Target, a DUF6378 domain-containing protein from Pseudomonadaceae: MRAPDFLKAGLGHMQDRAVTYDKPQGERSMGMTVALANVLLAEKLREPLSEEDGWNFMELLKLVRSKQGEFKADNYEDRAAYAGLAGEAAFDERGPKAADQDCIFIEAAPPAGGRS

Starting antibody Fv, numbered sequentially along each chain: VH: QVQLTESGPGLVAPSQSLSITCTVSGFRSLSGYYHWVRQPPGKGLEWLVVIIQADIAFYNSALKSRLSISKDNSKSQVFLKMNSLQTDDTAMYYCAREGRNTYWGQGTTLTVSS VL: DIELTQSPATLSVTPGDSVSLSCRASQSVDDKVHWYQQKSHESPRLLIKYASELESGIPSRFSGSGSGTDFTLSINSVETEDFGMYFCQQSYTLRRTFGGGTKLEIK

The structures and binding effects described here, however plausible, were computed rather than measured.

## Trial 1: light-chain 30 and 31

With light-chain aspartate 30 to glycine and aspartate 31 to glutamate, both in CDR-L1, the binder was predicted to keep its affinity. Asp30 had only grazed target Glu43, while Asp31 had formed a salt bridge with target Arg46. Neither replacement held a steady contact, though heavy-chain Arg28 gained a hydrogen bond to target Gln101. The bridge seemed dispensable, and the baseline stayed.

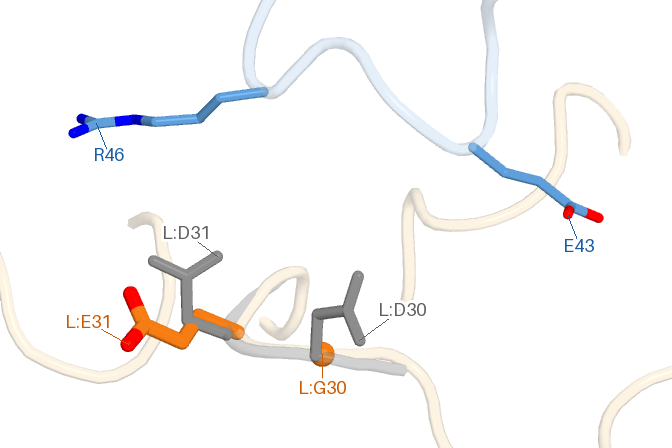
Light-chain aspartate 30 to glycine and aspartate 31 to glutamate near target Glu43 and Arg46, with old side chains gray, new ones orange and target residues blue. The close-ups each come from a single predicted structure, whose polar contacts are dashed; a bond that most other predictions lack is treated as absent in the text.

## Trial 2: heavy-chain 27, light-chain 50

Pairing heavy-chain phenylalanine 27 to leucine with light-chain tyrosine 50 to alanine gave far looser predicted binding. Phe27 had merely brushed target Glu93, whereas Tyr50, in CDR-L2, had lain against target Arg46 and Glu47 and hydrogen-bonded to the Arg46 backbone. Losing that ring was the likelier cause, but the variant could not be placed reliably on the target. Both mutations were dropped.

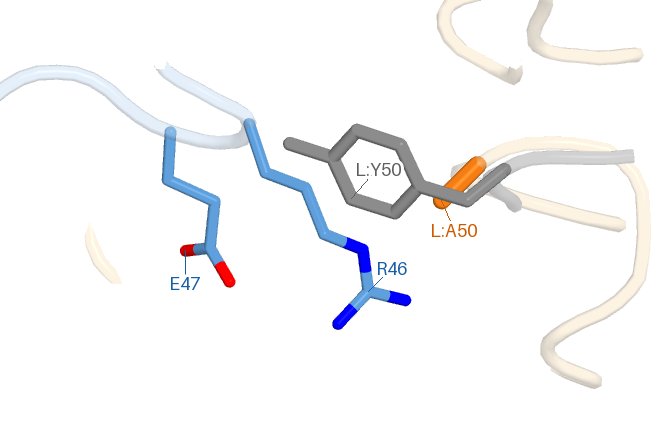
Light-chain tyrosine 50 to alanine beside target Arg46 and Glu47.

## Trial 3: heavy-chain 26

Heavy-chain glycine 26 to leucine behaved as a binder equivalent to the baseline in the prediction. This CDR-H1 glycine had skimmed target Lys97, and leucine only skimmed Lys97 and Gly95. The added bulk apparently found little to bury at the rim, and it was not kept.

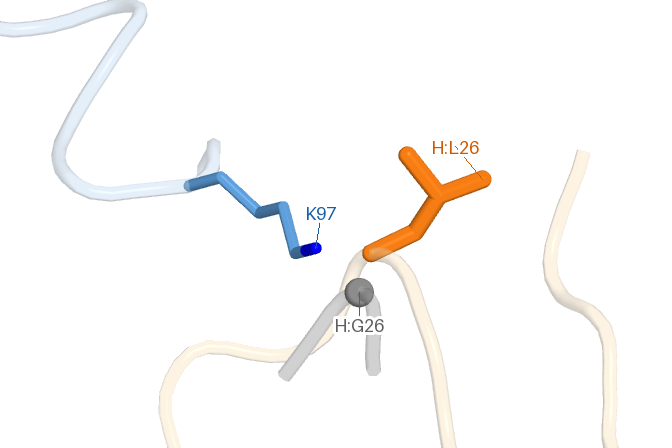
Heavy-chain glycine 26 to leucine near target Lys97.

## Trial 4: heavy-chain 100, light-chain 50

The variant with heavy-chain arginine 100 to isoleucine and light-chain tyrosine 50 to isoleucine showed much poorer predicted binding. Arg100, in CDR-H3, had rested against target Arg94 despite their like charges. No dependable complex emerged to show whether removing that charge helped or hurt. A second failure without Tyr50 cast suspicion on that position, and the pair was discarded.

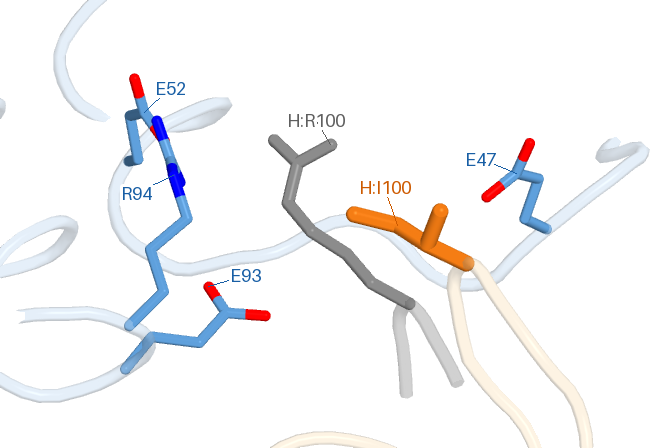
Heavy-chain arginine 100 to isoleucine among target Glu47, Glu52, Glu93 and Arg94.

## Trial 5: heavy-chain 99, light-chain 31

After heavy-chain glycine 99 to histidine and light-chain aspartate 31 to glutamate, predicted binding improved. His99 gave CDR-H3 a ring against target Glu93, where glycine had made no lasting contact, although heavy-chain Arg100 stopped packing on target Arg94. This time Glu31 preserved the salt bridge to target Arg46. The new ring was a plausible source of the gain, but was never tested alone. Both mutations entered the baseline.

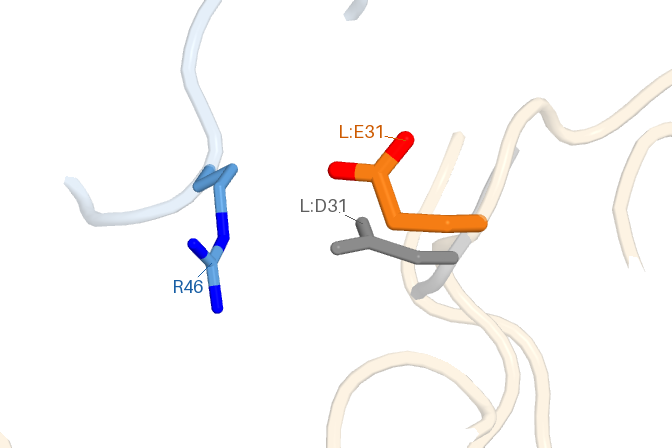
Light-chain aspartate 31 to glutamate beside target Arg46.

## Trial 6: heavy-chain 33

The heavy-chain tyrosine 33 to tryptophan variant was predicted to gain affinity. In CDR-H1, tyrosine had hydrogen-bonded to target Asn38 and packed against Pro48. Tryptophan gave up the bond but covered both residues, suggesting that a broad ring suited this spot better than a hydroxyl. Heavy-chain Ser31 and Arg97 also gained hydrogen bonds to the backbone of target Asp92 and Glu93, respectively. Trp33 was carried forward.

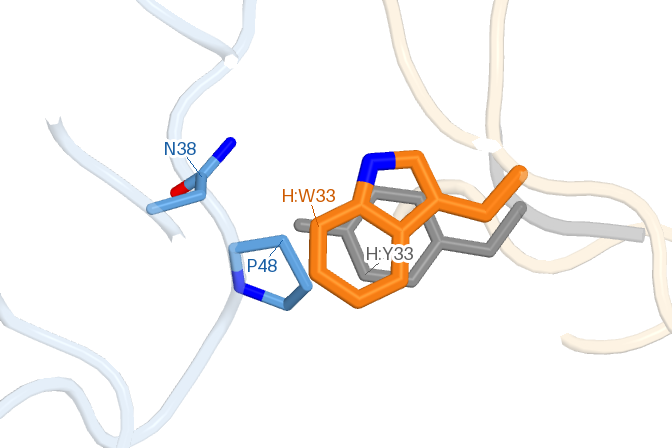
Heavy-chain tyrosine 33 to tryptophan beside target Asn38 and Pro48.

## Trial 7: heavy-chain 31 and 56

With heavy-chain serine 31 to glycine and isoleucine 56 to methionine, the modelled binder held the target about as tightly as the baseline. Glycine lost serine's bond to the target Asp92 backbone and most of its contact with Glu93, but a new backbone bond from heavy-chain Ser29 to Asp92 may have compensated. Met56, in CDR-H2, grazed target Met32, Ala35 and Leu36 as isoleucine had, plus Val39. Neither was kept.

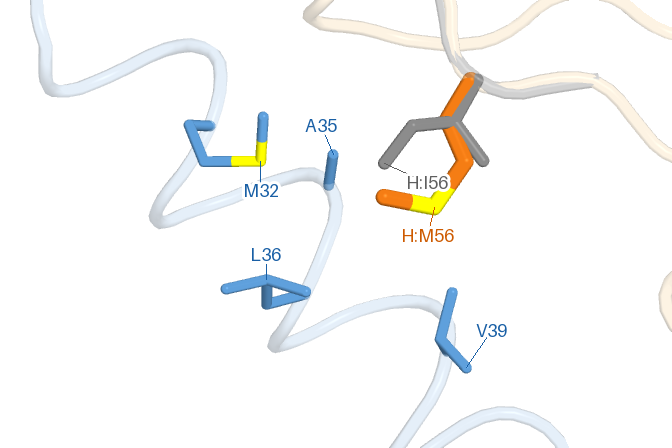
Heavy-chain isoleucine 56 to methionine near target Met32, Ala35, Leu36 and Val39.

## Trial 8: heavy-chain 27

Heavy-chain phenylalanine 27 to aspartate made a weaker predicted binder. The ring had lightly touched target Glu93 and Arg94, while aspartate only brushed Asp92. Heavy-chain Ser29 and Ser31 lost their bonds to the Asp92 backbone, although Arg28 gained contacts with target Phe91 and Asp92. A negative charge probably fitted poorly beside two acidic residues, and the ring may also have supported CDR-H1. Phe27 stayed.

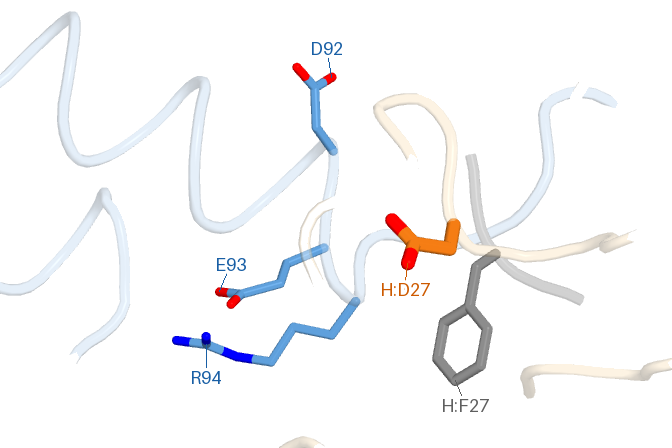
Heavy-chain phenylalanine 27 to aspartate near target Asp92, Glu93 and Arg94.

## Trial 9: heavy-chain 33, light-chain 92

Reverting heavy-chain tryptophan 33 to tyrosine, together with light-chain tyrosine 92 to phenylalanine, showed poorer computed binding. Tyr33 recovered its hydrogen bond to target Asn38, but the two backbone bonds that had arrived with tryptophan disappeared. Phe92, in CDR-L3, lay against target Glu43 just as tyrosine had. Given trial 6, the reversion was the probable cause, and the baseline stood.

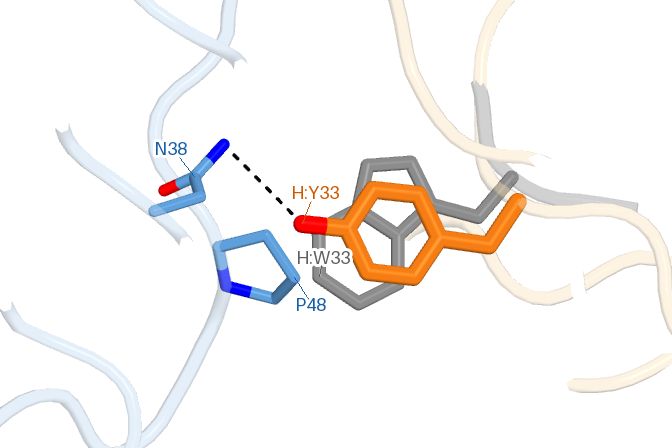
Heavy-chain tryptophan 33 to tyrosine beside target Asn38 and Pro48.

## Trial 10: heavy-chain 31, light-chain 94

After heavy-chain serine 31 to tyrosine and light-chain leucine 94 to lysine, predicted binding fell sharply. Tyr31 lost the bond to target Asp92, though it reached Ser50 and Glu51 and bonded to the Glu51 backbone. Lys94, in CDR-L3, traded leucine's packing on target Val39 and Ala42 for a bond to the Asn38 backbone. Putting a charge on that hydrophobic patch looked costly, but either mutation could have contributed. Both were rejected.

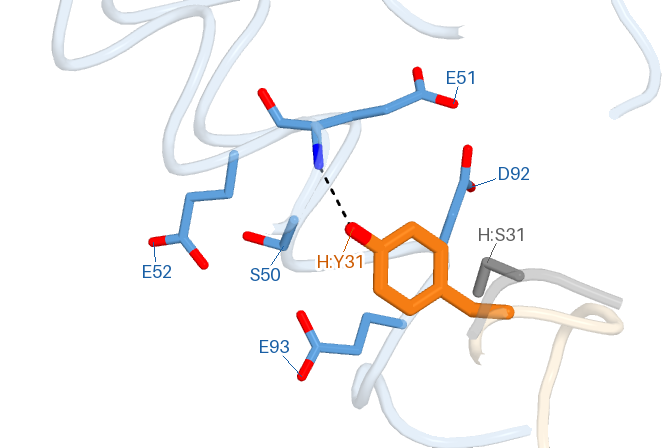
Heavy-chain serine 31 to tyrosine among target Ser50, Glu51, Glu52, Asp92 and Glu93.

## Trial 11: heavy-chain 56

The heavy-chain isoleucine 56 to leucine variant was expected to keep its affinity. Leucine settled against target Ala35, replacing glancing contacts with Met32, Ala35 and Leu36. As with methionine, the site seemed indifferent to the exact hydrophobic shape. Ile56 remained.

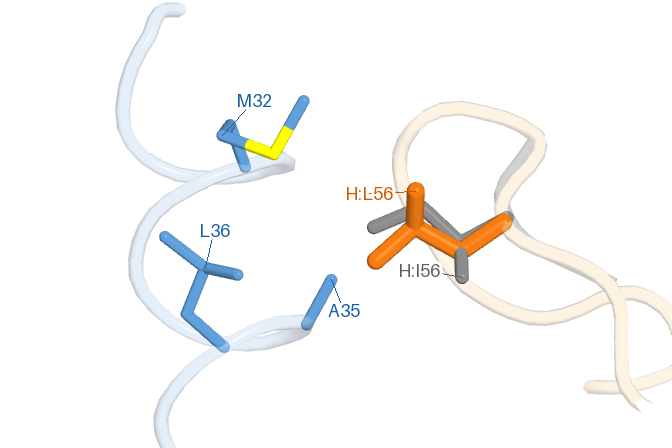
Heavy-chain isoleucine 56 to leucine near target Met32, Ala35 and Leu36.

## Trial 12: heavy-chain 31 and 52

Heavy-chain serine 31 to phenylalanine with isoleucine 52 to leucine gave looser modelled binding. Phe31 still met target Glu93 but lost the bond to Asp92, and heavy-chain Arg97 lost its bond to Glu93. In CDR-H2, Leu52 and neighboring Gln53 no longer packed on target Ala35, though Ile56 now did. Either bulk at 31 or altered branching at 52 could have been responsible, and neither was retained.

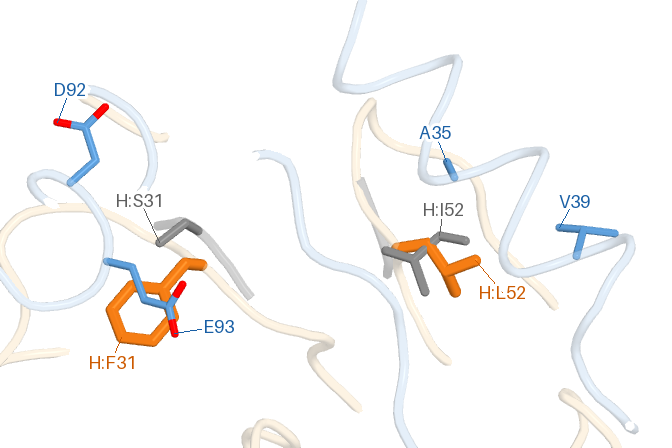
Heavy-chain serine 31 to phenylalanine and isoleucine 52 to leucine, with target Ala35, Val39, Asp92 and Glu93.

## Trial 13: light-chain 50

Light-chain tyrosine 50 to glutamate behaved as a compromised binder in the prediction. Glutamate still lay against target Arg46 but formed no salt bridge, and it lost both the backbone hydrogen bond and the contact with Glu47. This single mutation suggested that the loop preferred tyrosine's flat ring and hydroxyl to a complementary charge, consistent with trials 2 and 4. Tyr50 stayed.

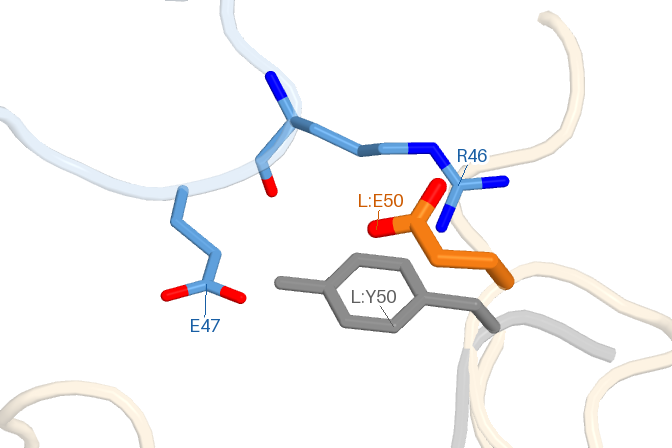
Light-chain tyrosine 50 to glutamate beside target Arg46 and Glu47.

## Trial 14: light-chain 33 and 92

The variant with light-chain valine 33 to leucine and tyrosine 92 to leucine showed essentially unchanged predicted binding. Position 33 made no steady target contact either way, and Leu92 took over the packing on target Glu43, so a ring seemed optional there. Heavy-chain His99 gained a hydrogen bond to target Glu93 without evident benefit. The baseline was retained.

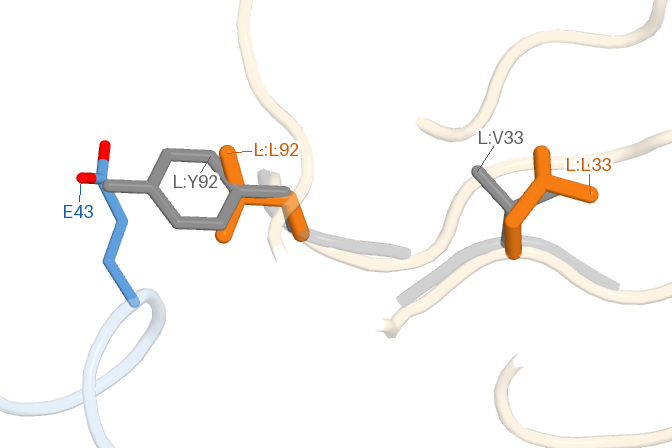
Light-chain valine 33 to leucine and tyrosine 92 to leucine, with target Glu43.

## Trial 15: heavy-chain 27, light-chain 92

After heavy-chain phenylalanine 27 to tyrosine and light-chain tyrosine 92 to histidine, computed binding improved. Tyr27 packed against target Glu93 and Arg94, which phenylalanine had only brushed, while His92 maintained the contact with target Glu43. Heavy-chain Ser29 lost its bond to target Asp92, and light-chain Tyr50 its packing on Glu47. The closer fit at 27 was a reasonable explanation, though it was not isolated. Both mutations were kept.

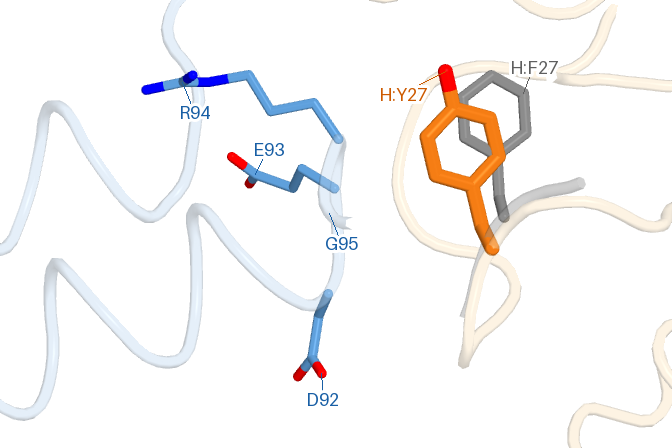
Heavy-chain phenylalanine 27 to tyrosine near target Asp92, Glu93, Arg94 and Gly95.

## The overall result

Trial 15 gave the best design, carrying heavy-chain Tyr27, Trp33 and His99 and light-chain Glu31 and His92. It was predicted to bind far better than the start, with moderate confidence in its modelled interface.

Final sequence: VH: QVQLTESGPGLVAPSQSLSITCTVSGYRSLSGWYHWVRQPPGKGLEWLVVIIQADIAFYNSALKSRLSISKDNSKSQVFLKMNSLQTDDTAMYYCAREHRNTYWGQGTTLTVSS VL: DIELTQSPATLSVTPGDSVSLSCRASQSVDEKVHWYQQKSHESPRLLIKYASELESGIPSRFSGSGSGTDFTLSINSVETEDFGMYFCQQSHTLRRTFGGGTKLEIK

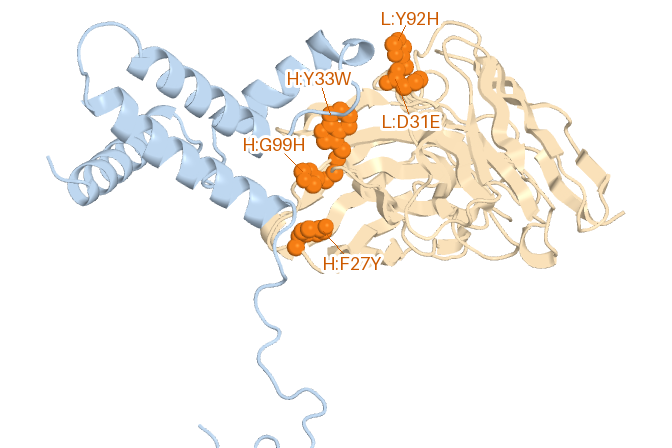
The whole final complex, with the target pale blue, the binder pale orange and side chains that differ from the start as orange spheres.

## What the predictions favored

Single mutations gave the clearest support to two aromatics: heavy-chain Trp33 over target Asn38 and Pro48, and light-chain Tyr50 against the Arg46 loop. Light-chain Lys32 also bonded to the target backbone there, and Glu53 paired with Arg46, though neither was varied.

Along target Asp92 to Arg94, the predictions favored designs with heavy-chain rings at 27 and 99 and a small residue at 31, where serine could hydrogen-bond to the backbone. The target helix bearing Ala35, Val39 and Ala42 appeared to suit hydrophobic partners, namely heavy-chain Ile52 and Phe58 and light-chain Leu94, with heavy-chain Gln53 bonding to Asn38. Heavy-chain 26 and 56 and light-chain 92 seemed tolerant.

The predictions argued against replacing light-chain Tyr50 or placing aspartate at heavy-chain 27. On the weaker evidence of paired mutations, they also discouraged bulky rings at heavy-chain 31, leucine at heavy-chain 52 and lysine at light-chain 94.